The target was bacterial translational initiation factor 1, possibly a single domain of it, and the binder was a nanobody. Every structure and outcome here comes from a prediction model, and none was measured.

Target sequence: MEIFGGIVERGEVSQVHQDGYIISSLDRNGIITRPIKPVGTESYKAGDRVYYFIFNDGTGRIICGM

Starting nanobody: EVQLLESGGGLVQPGGSLRLSCAASGRISSRPPYGWFRQAPGKGREFVATIVGELNKTYYGDSVKGRFTISRDNSKNTAYLQMNSLRAEDTAVYYCAAVDYGFFSVGDENNYEYWGQGTQVTVSS

A model of the two together, with the target as the first chain:
Amino acid sequence: MEIFGGIVERGEVSQVHQDGYIISSLDRNGIITRPIKPVGTESYKAGDRVYYFIFNDGTGRIICGM
Amino acid sequence: EVQLLESGGGLVQPGGSLRLSCAASGRISSRPPYGWFRQAPGKGREFVATIVGELNKTYYGDSVKGRFTISRDNSKNTAYLQMNSLRAEDTAVYYCAAVDYGFFSVGDENNYEYWGQGTQVTVSS
């Protein structure tokens, strides 16, 4: 796992995408991610809550389910 | 390439209602975020509402919360803005916006990729 110095946030899976998962932040109202992938092998569906991080350049990963 | 066409604007009395439509065409993801922004004369563009994701999560600007409702019909690739309890300060050109994907803040107009030409809403007693 490679960590890029972002702050871990709580999020909700907004949409399952072919390139990963689009996450709506639960900690910063109105922040929506690009598709990001889990660090592990778990699958998610819309509505699942997760811990994730995102850097300023839009890169990031889902860490795990909440 | 995505194209957005707003409709439904017009003249309405204070307290009245109006429904705006935003028809999307072109290469569209199945559930893109849709947003509405508005611009009154002499002012900057103001965030109104956005709808996001498979569960239709909605976000509203503080000035319209409780009075406006954003929705969409994915079978028609169309977003709607139901505007109730209209006031004179709601007078503006209303713009539909969309983004195919990417990191964004719903209230930041610079994060949206596609824009309509706008539809005028005038609330006059």

The site took in a target strand around Ser14 to His17, a loop from Asn29 to Pro35, and nearby Ala46. Numbering is sequential along each chain rather than by an antibody scheme.

In the starting design, the nanobody's CDR2 placed Glu54 against the strand and Leu55 on Ala46, while Val52 and Tyr59 rested on the loop. In CDR3, Phe104 and Val106 made backbone hydrogen bonds with the target's Ile32 and Gly30, and Phe103 lay against its Ile31 and Ile54. This design served as the first lead. All changes were to the nanobody, and each step was compared with the current lead.

The first step changed Gly53 to Ser in CDR2 and scored far below the starting design. The glycine had only grazed the target's Ser14 and Gln15, yet with serine the model could not place the nanobody reliably. The position may lack room for a side chain, or need a backbone shape that glycine adopts most easily.

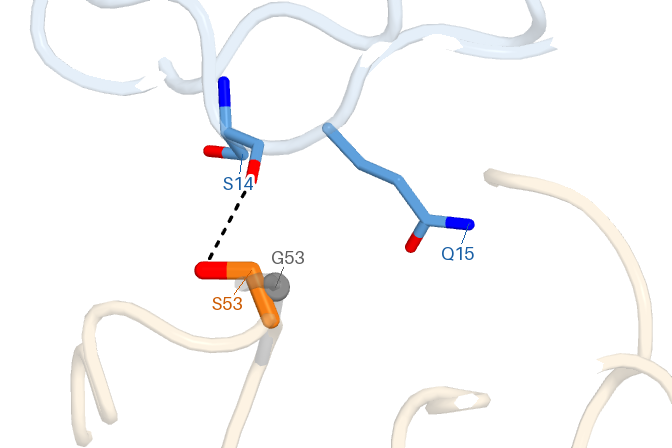
Gly53 to Ser beside the target's Ser14 and Gln15, with the old side chain gray, the new one orange and target residues blue. In every panel, a dashed line is a polar contact in that particular model; some don't hold up in repeat predictions, and the text doesn't count them.

Leu55 to Pro and Lys57 to Ser, both in CDR2, made the design much less likely to bind, by the model. Leucine had rested on the target's Ala46, and lysine had lightly touched Glu12, Ser24 and Leu26. No dependable complex emerged. Proline could have distorted CDR2, and serine removed a positive charge near Glu12, but the two effects were not separated.

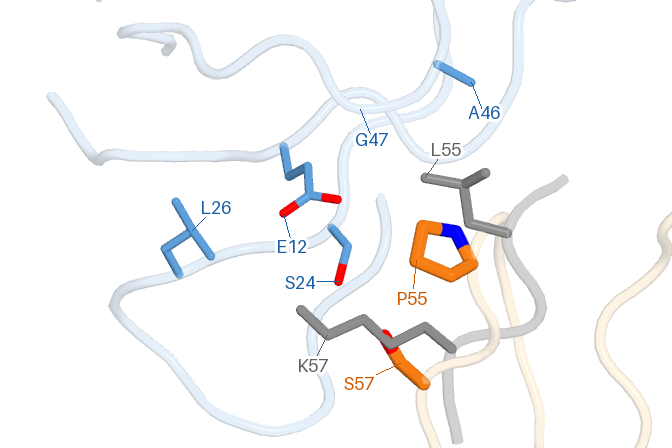
Leu55 to Pro and Lys57 to Ser, with the target's Glu12, Leu26 and Ala46.

Pairing Tyr59 to Glu in CDR2 with Gly102 to Asn in CDR3 was computed to be strongly unfavorable. The tyrosine had covered the target's Asn29, Gly30 and Ile32, while the glycine skimmed Ile32, Thr33 and Arg34. The variant's placement was uncertain. A carboxylate is a poor substitute for a ring on a partly nonpolar surface, though either change could have been responsible.

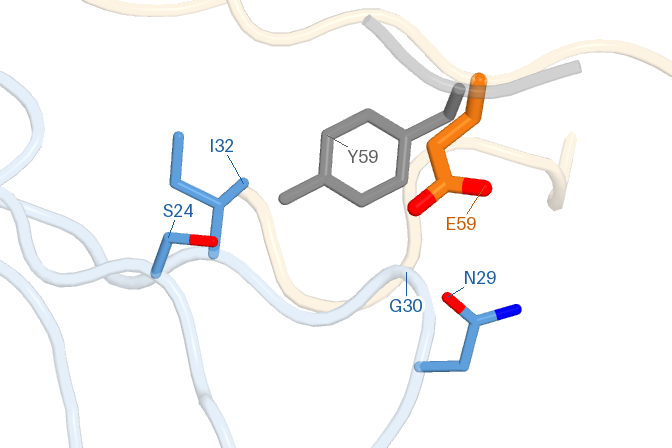
Tyr59 to Glu, with the target's Asn29, Gly30 and Ile32.

The next step combined Tyr59 to Asp with Gly102 to Thr and Ser105 to Tyr in CDR3, and it scored far below the current lead. Again the model settled on no arrangement. An acid had once more replaced the ring over the target loop, which cast suspicion on position 59. However, a bulky tyrosine had also replaced a serine that just reached the target's Gly30 and Ile31.

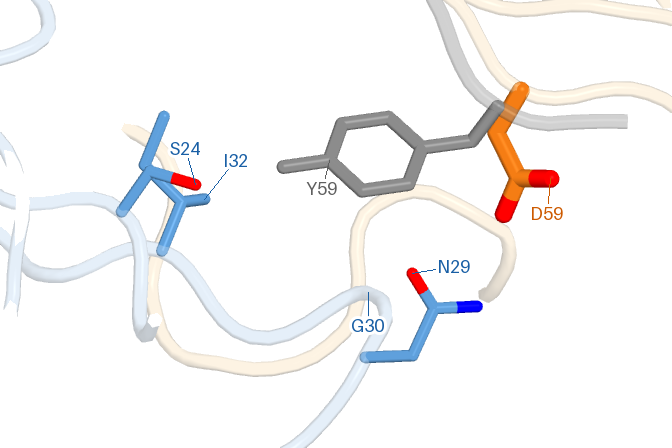
Tyr59 to Asp, with the target's Asn29, Gly30 and Ile32.

With Arg31 to His in CDR1, Gly53 to Ser and Phe103 to Tyr, the model judged binding far less likely. Arginine had brushed the target's Gln15 and phenylalanine had leaned on Ile31 and Ile54, but the new contacts could not be read with confidence. Ser53 alone had produced the same result, so little could be learned about the other two changes.

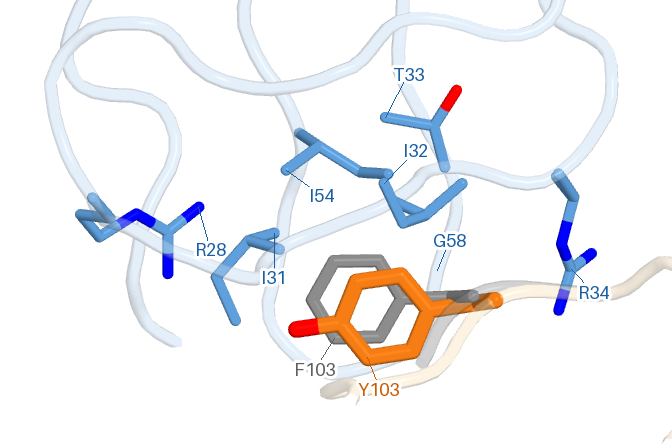
Phe103 to Tyr, with the target's Ile31, Arg34 and Ile54.

Three neighboring CDR3 changes, Phe103 to Arg, Phe104 to Trp and Ser105 to Thr, were computed to be very unfavorable. Arg103 gave up the target's Ile31 and Ile54 and lay against Gly58 instead. Trp104 kept the backbone bond and packing with Ile32, and Thr105 stayed as peripheral as serine. Losing nonpolar contact while adding positive charge near the target's Arg34 was a plausible cause, although tryptophan's bulk could also have mattered.

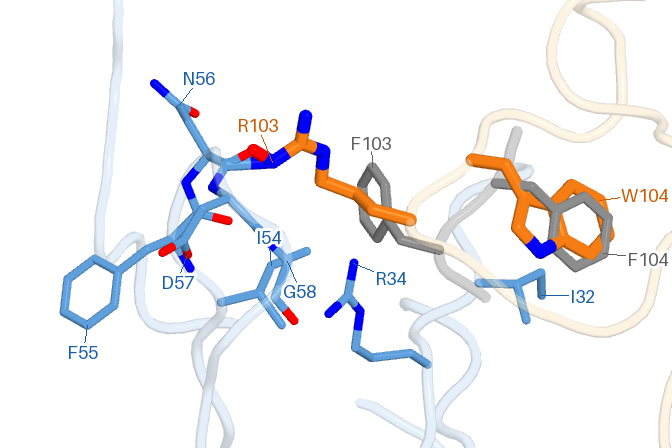
Phe103 to Arg and Phe104 to Trp, with the target's Ile32, Arg34, Ile54 and Gly58.

Arg31 to Asn, on its own, scored level with the current lead. The shorter amide turned a glancing contact with the target's Gln15 into a hydrogen bond. Such a bond may gain little at an exposed edge, where water competes for both partners.

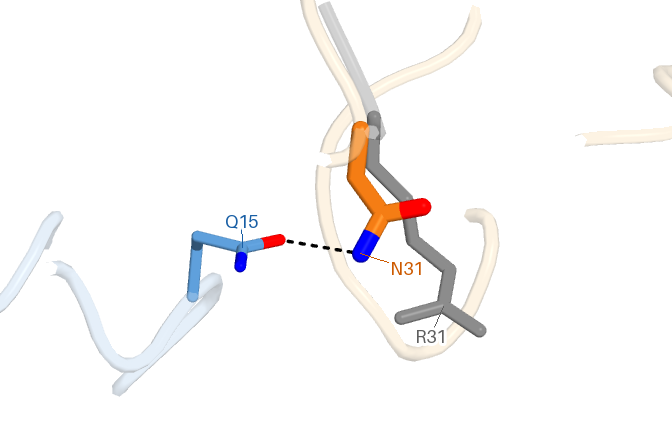
Arg31 to Asn beside the target's Gln15.

Changing Gly102 to Arg left the design about as likely to bind, by the model. Like glycine, the arginine made only faint contact with the target's Ile32, Thr33 and Arg34. Its long side chain presumably found room away from the interface.

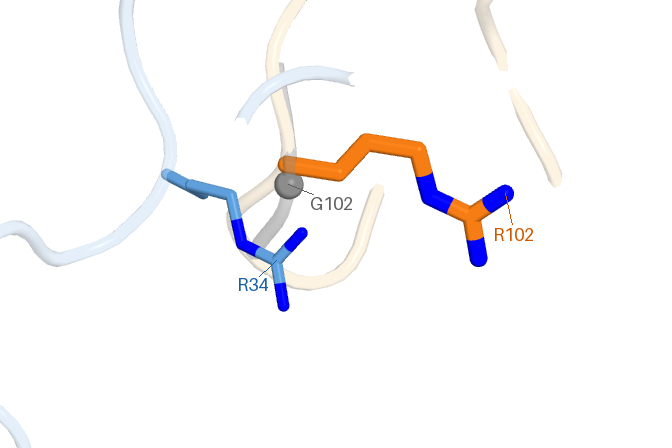
Gly102 to Arg near the target's Arg34.

Glu54 to Asn in CDR2 scored far below the current lead. Asparagine preserved the backbone bond with the target's Ser14, the hydrogen bond to the Val16 backbone and the packing on Gln15 and Ala46. The nanobody's Tyr101 even gained contact with the target's His17. These contacts did not explain the drop, though glutamate's charge or extra reach may have mattered.

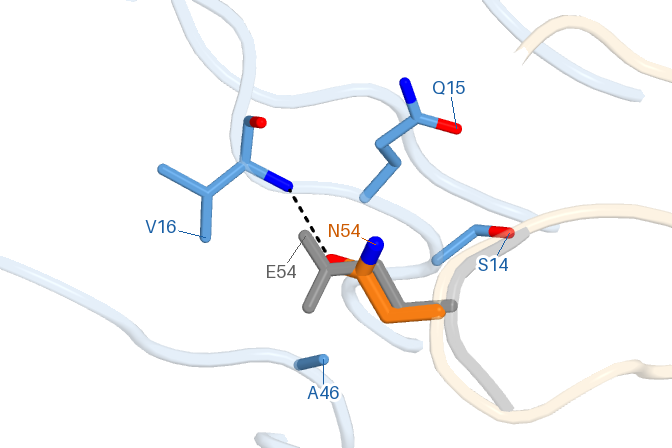
Glu54 to Asn, with the target's Ser14, Gln15, Val16 and Ala46.

Together, Arg31 to Leu, Phe104 to Tyr and Ser105 to Asn were computed to be roughly neutral. Leu31 settled against the target's Gln15 and Asn105 against its Ile31, both closer contacts than before. Tyr104 held the backbone bond to Ile32 but no longer packed against it. Small gains and losses may have cancelled.

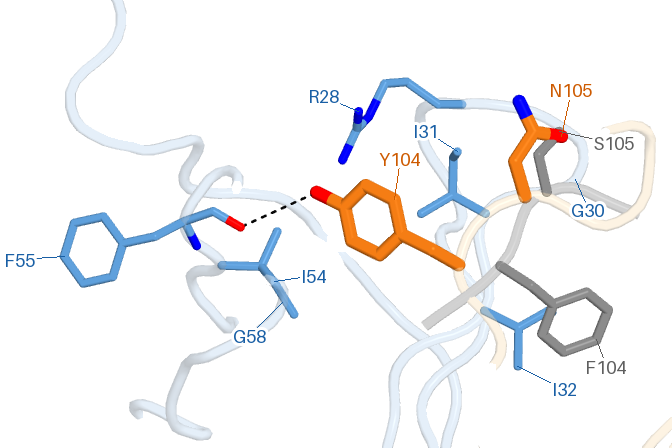
Phe104 to Tyr and Ser105 to Asn, with the target's Gly30, Ile31 and Ile32.

Arg31 to Asn, Phe103 to Asp and Ser105 to Asn scored above the starting design, and all three were carried forward as the current lead. Asp103 left the target's Ile31 and Ile54 to rest on Thr33 and form a salt bridge with Arg34. Asn105 packed against Ile31, while Asn31 only grazed Gln15. Both asparagines had appeared in neutral steps, which suggested the new charge pair as the source of the gain without proving it.

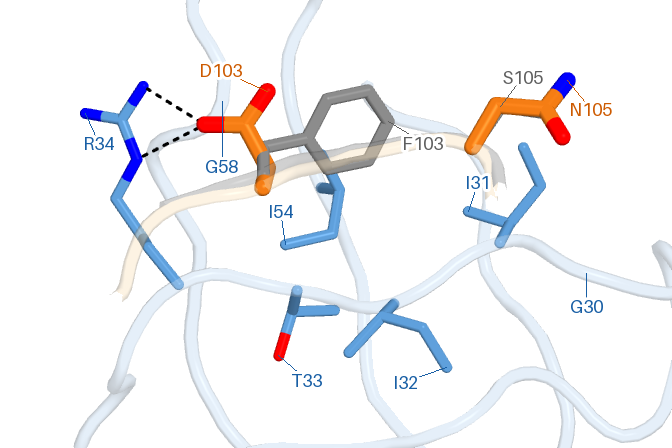
Phe103 to Asp and Ser105 to Asn, with the target's Ile31, Thr33, Arg34 and Ile54.

Gly102 to Ala made no appreciable difference to the prediction and was not kept. Alanine stayed in light contact with the target's Thr33 and Arg34 but no longer reached Ile32, and the nanobody's Asp103 added packing against Arg34. A methyl group appeared easy to accommodate here.

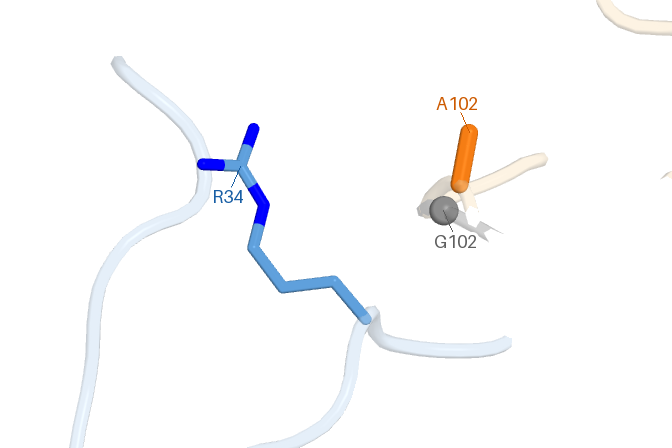
Gly102 to Ala near the target's Arg34.

A step combining Asn31 to Asp, Lys57 to Tyr and Gly102 to Ile was much less likely to bind, by the model. None of the original residues had more than brushed the target, yet the variant had no trustworthy placement. This was the second large drop involving Lys57, consistent with a use for its charge near the target's Glu12. The new acid or the branched isoleucine could equally have contributed.

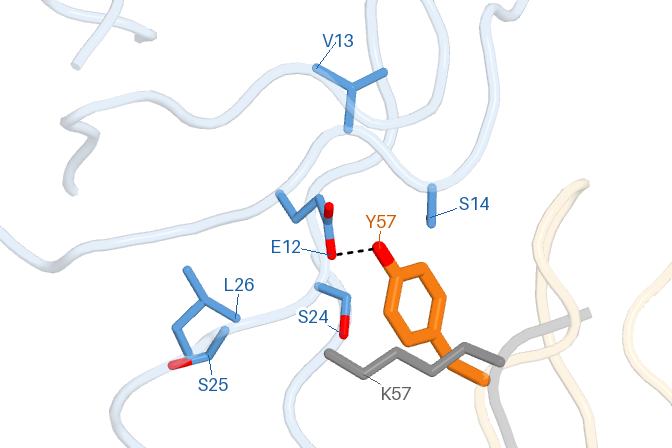
Lys57 to Tyr, with the target's Glu12, Ser24 and Leu26.

Ser30 to Asp in CDR1, Leu55 to Phe and Gly102 to Ser were computed to be unfavorable. Phe55 extended its contact from the target's Ala46 to Gly47, while Asp30 and Ser102 remained marginal, near Gln15 and the loop respectively. Lys57 gained a salt bridge with the target's Glu12, and Asp103 packed against Arg34. The added contacts gave no explanation for the decline.

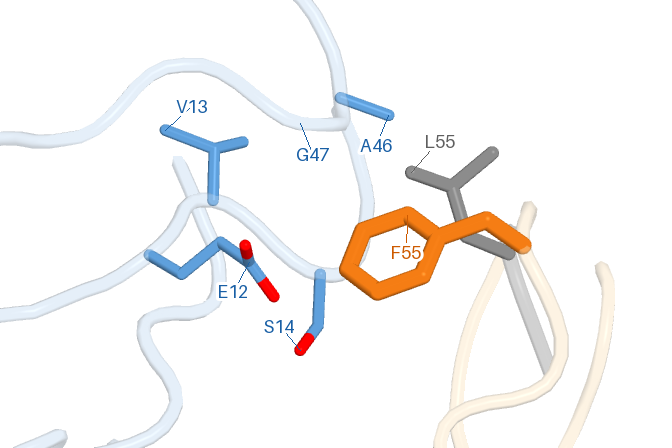
Leu55 to Phe, with the target's Glu12, Ala46 and Gly47.

Asn31 to Arg, Asp103 to Tyr and Phe104 to Leu scored about even with the current lead. Tyr103 surrendered the salt bridge to the target's Arg34 and returned to Ile31 and Ile54, where phenylalanine had once sat. Leu104 maintained both the backbone bond and the packing with Ile32, and Arg31 merely skimmed Gln15. The result could have concealed opposing effects.

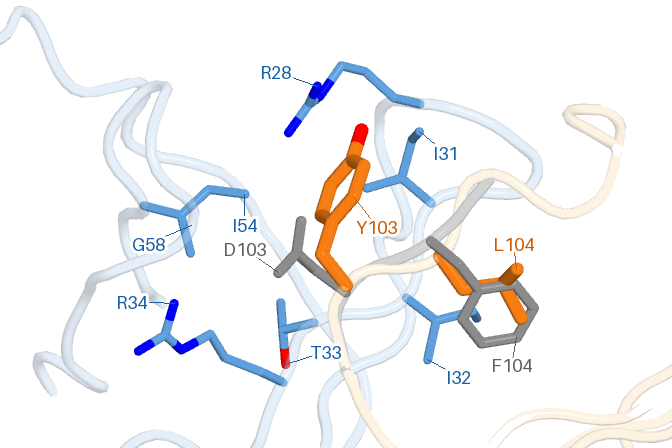
Asp103 to Tyr and Phe104 to Leu, with the target's Ile31, Ile32, Arg34 and Ile54.

Phe104 to Leu alone made binding more likely, by the model, and this variant became the current lead. Leucine engaged the target's Ile32 just as phenylalanine had. Next door, Asp103 let go of Thr33, packed against Arg34 and added a hydrogen bond to its backbone. The smaller side chain may have let CDR3 seat better. Since the exchange at position 31 had earlier been neutral, the previous step had probably offset this benefit by losing Asp103.

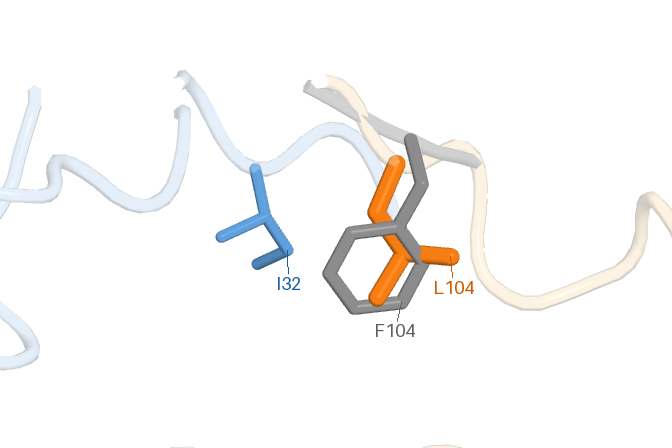
Phe104 to Leu against the target's Ile32.

Gly53 to Ala was computed to be severely unfavorable. In place of glycine's light contact with the target's Ser14 and Gln15, the model offered no credible complex. Alanine and serine had now each had this effect alone, suggesting that even one side-chain carbon was too much.

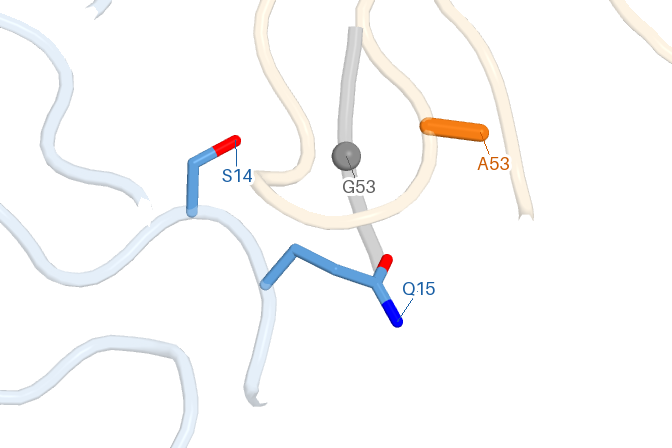
Gly53 to Ala, laid onto the earlier design's pose, with the target's Ser14 and Gln15.

Ser30 to Lys with Gly102 to Ala scored above the current lead, and both were kept. Neither residue made more than slight contact, Lys30 with the target's Gln15 and Ala102 with Ile32, Thr33 and Arg34. The gains lay elsewhere: Asn31 packed against Gln15, the Glu54 backbone hydrogen bonded to it, and Tyr101 met the target's His17. Ala102 had been neutral in an earlier lead, so the lysine or the combination may have tightened this edge indirectly.

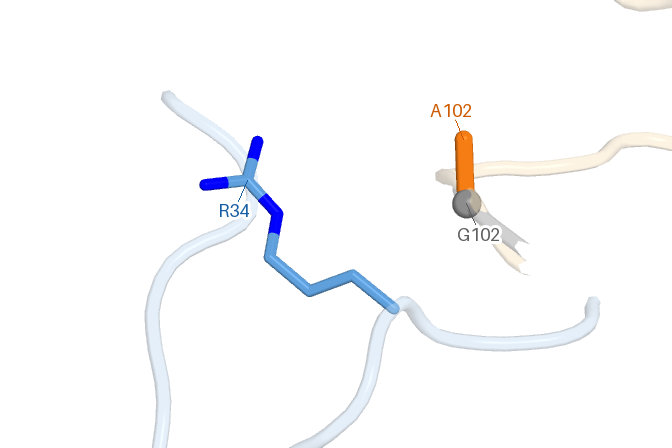
Gly102 to Ala beside the target's Arg34.

Changing Glu54 to Phe left the design far less likely to bind, by the model. Glutamate had made hydrogen bonds with the target's Ser14, Gln15 and Val16 and packed on Gln15 and Ala46. With phenylalanine, no convincing pose was found. A nonpolar ring cannot supply side-chain hydrogen bonds, and, like asparagine, it lacks glutamate's charge.

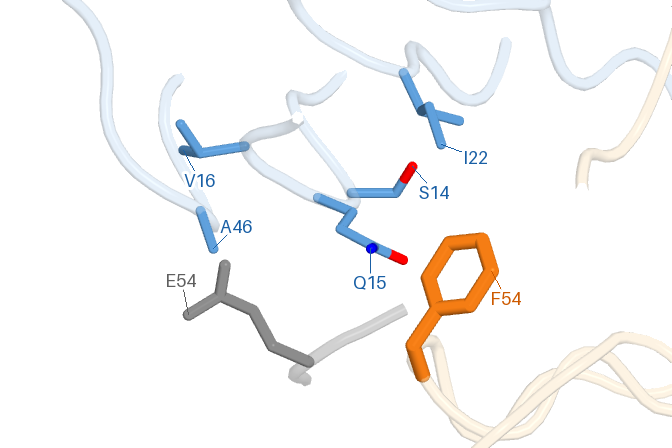
Glu54 to Phe, with the target's Ser14, Gln15, Val16 and Ala46.

The best design overall carried Ser30 to Lys, Arg31 to Asn, Gly102 to Ala, Phe103 to Asp, Phe104 to Leu and Ser105 to Asn. It scored far above the start, and its interface was predicted with confidence.

Final nanobody: EVQLLESGGGLVQPGGSLRLSCAASGRISKNPPYGWFRQAPGKGREFVATIVGELNKTYYGDSVKGRFTISRDNSKNTAYLQMNSLRAEDTAVYYCAAVDYADLNVGDENNYEYWGQGTQVTVSS

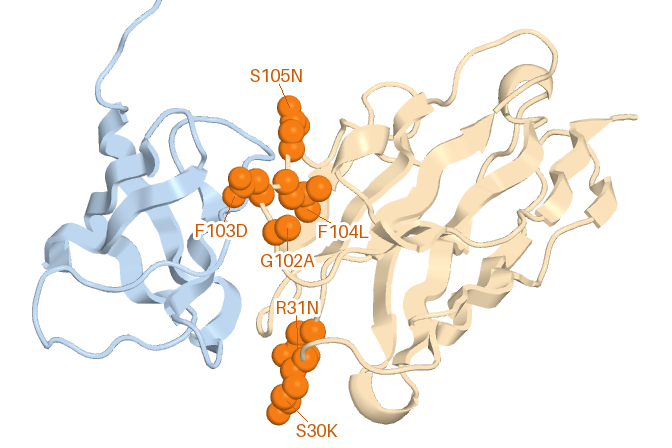
The whole final complex, with the target pale blue, the nanobody pale orange and side chains that differ from the start as orange spheres.

Along the target's strand, the predictions favored Gly53 followed by Glu54, whose backbone and side chain both made hydrogen bonds. Around them, Leu55 covered Ala46, Asn31 bonded to Gln15, and Ser29 and Tyr101 met His17, although Ser29 and Tyr101 were never varied.

Along the target's loop, they favored backbone pairing from nanobody positions 104 and 106 to Ile32 and Gly30, with leucine preferred to phenylalanine at 104. Aspartate at 103 appeared best suited to the target's Arg34, while Val52, Tyr59 and Asn105 supplied packing. Positions 31 and 102 accepted several side chains, and Lys30 accompanied a gain.

The clearest things to avoid were a side chain at 53 and replacement of Glu54. Acids at 59, loss of Lys57, proline at 55 and arginine at 103 also looked unfavorable, but were tried only alongside other changes. Extra contacts alone did not reliably improve predicted binding.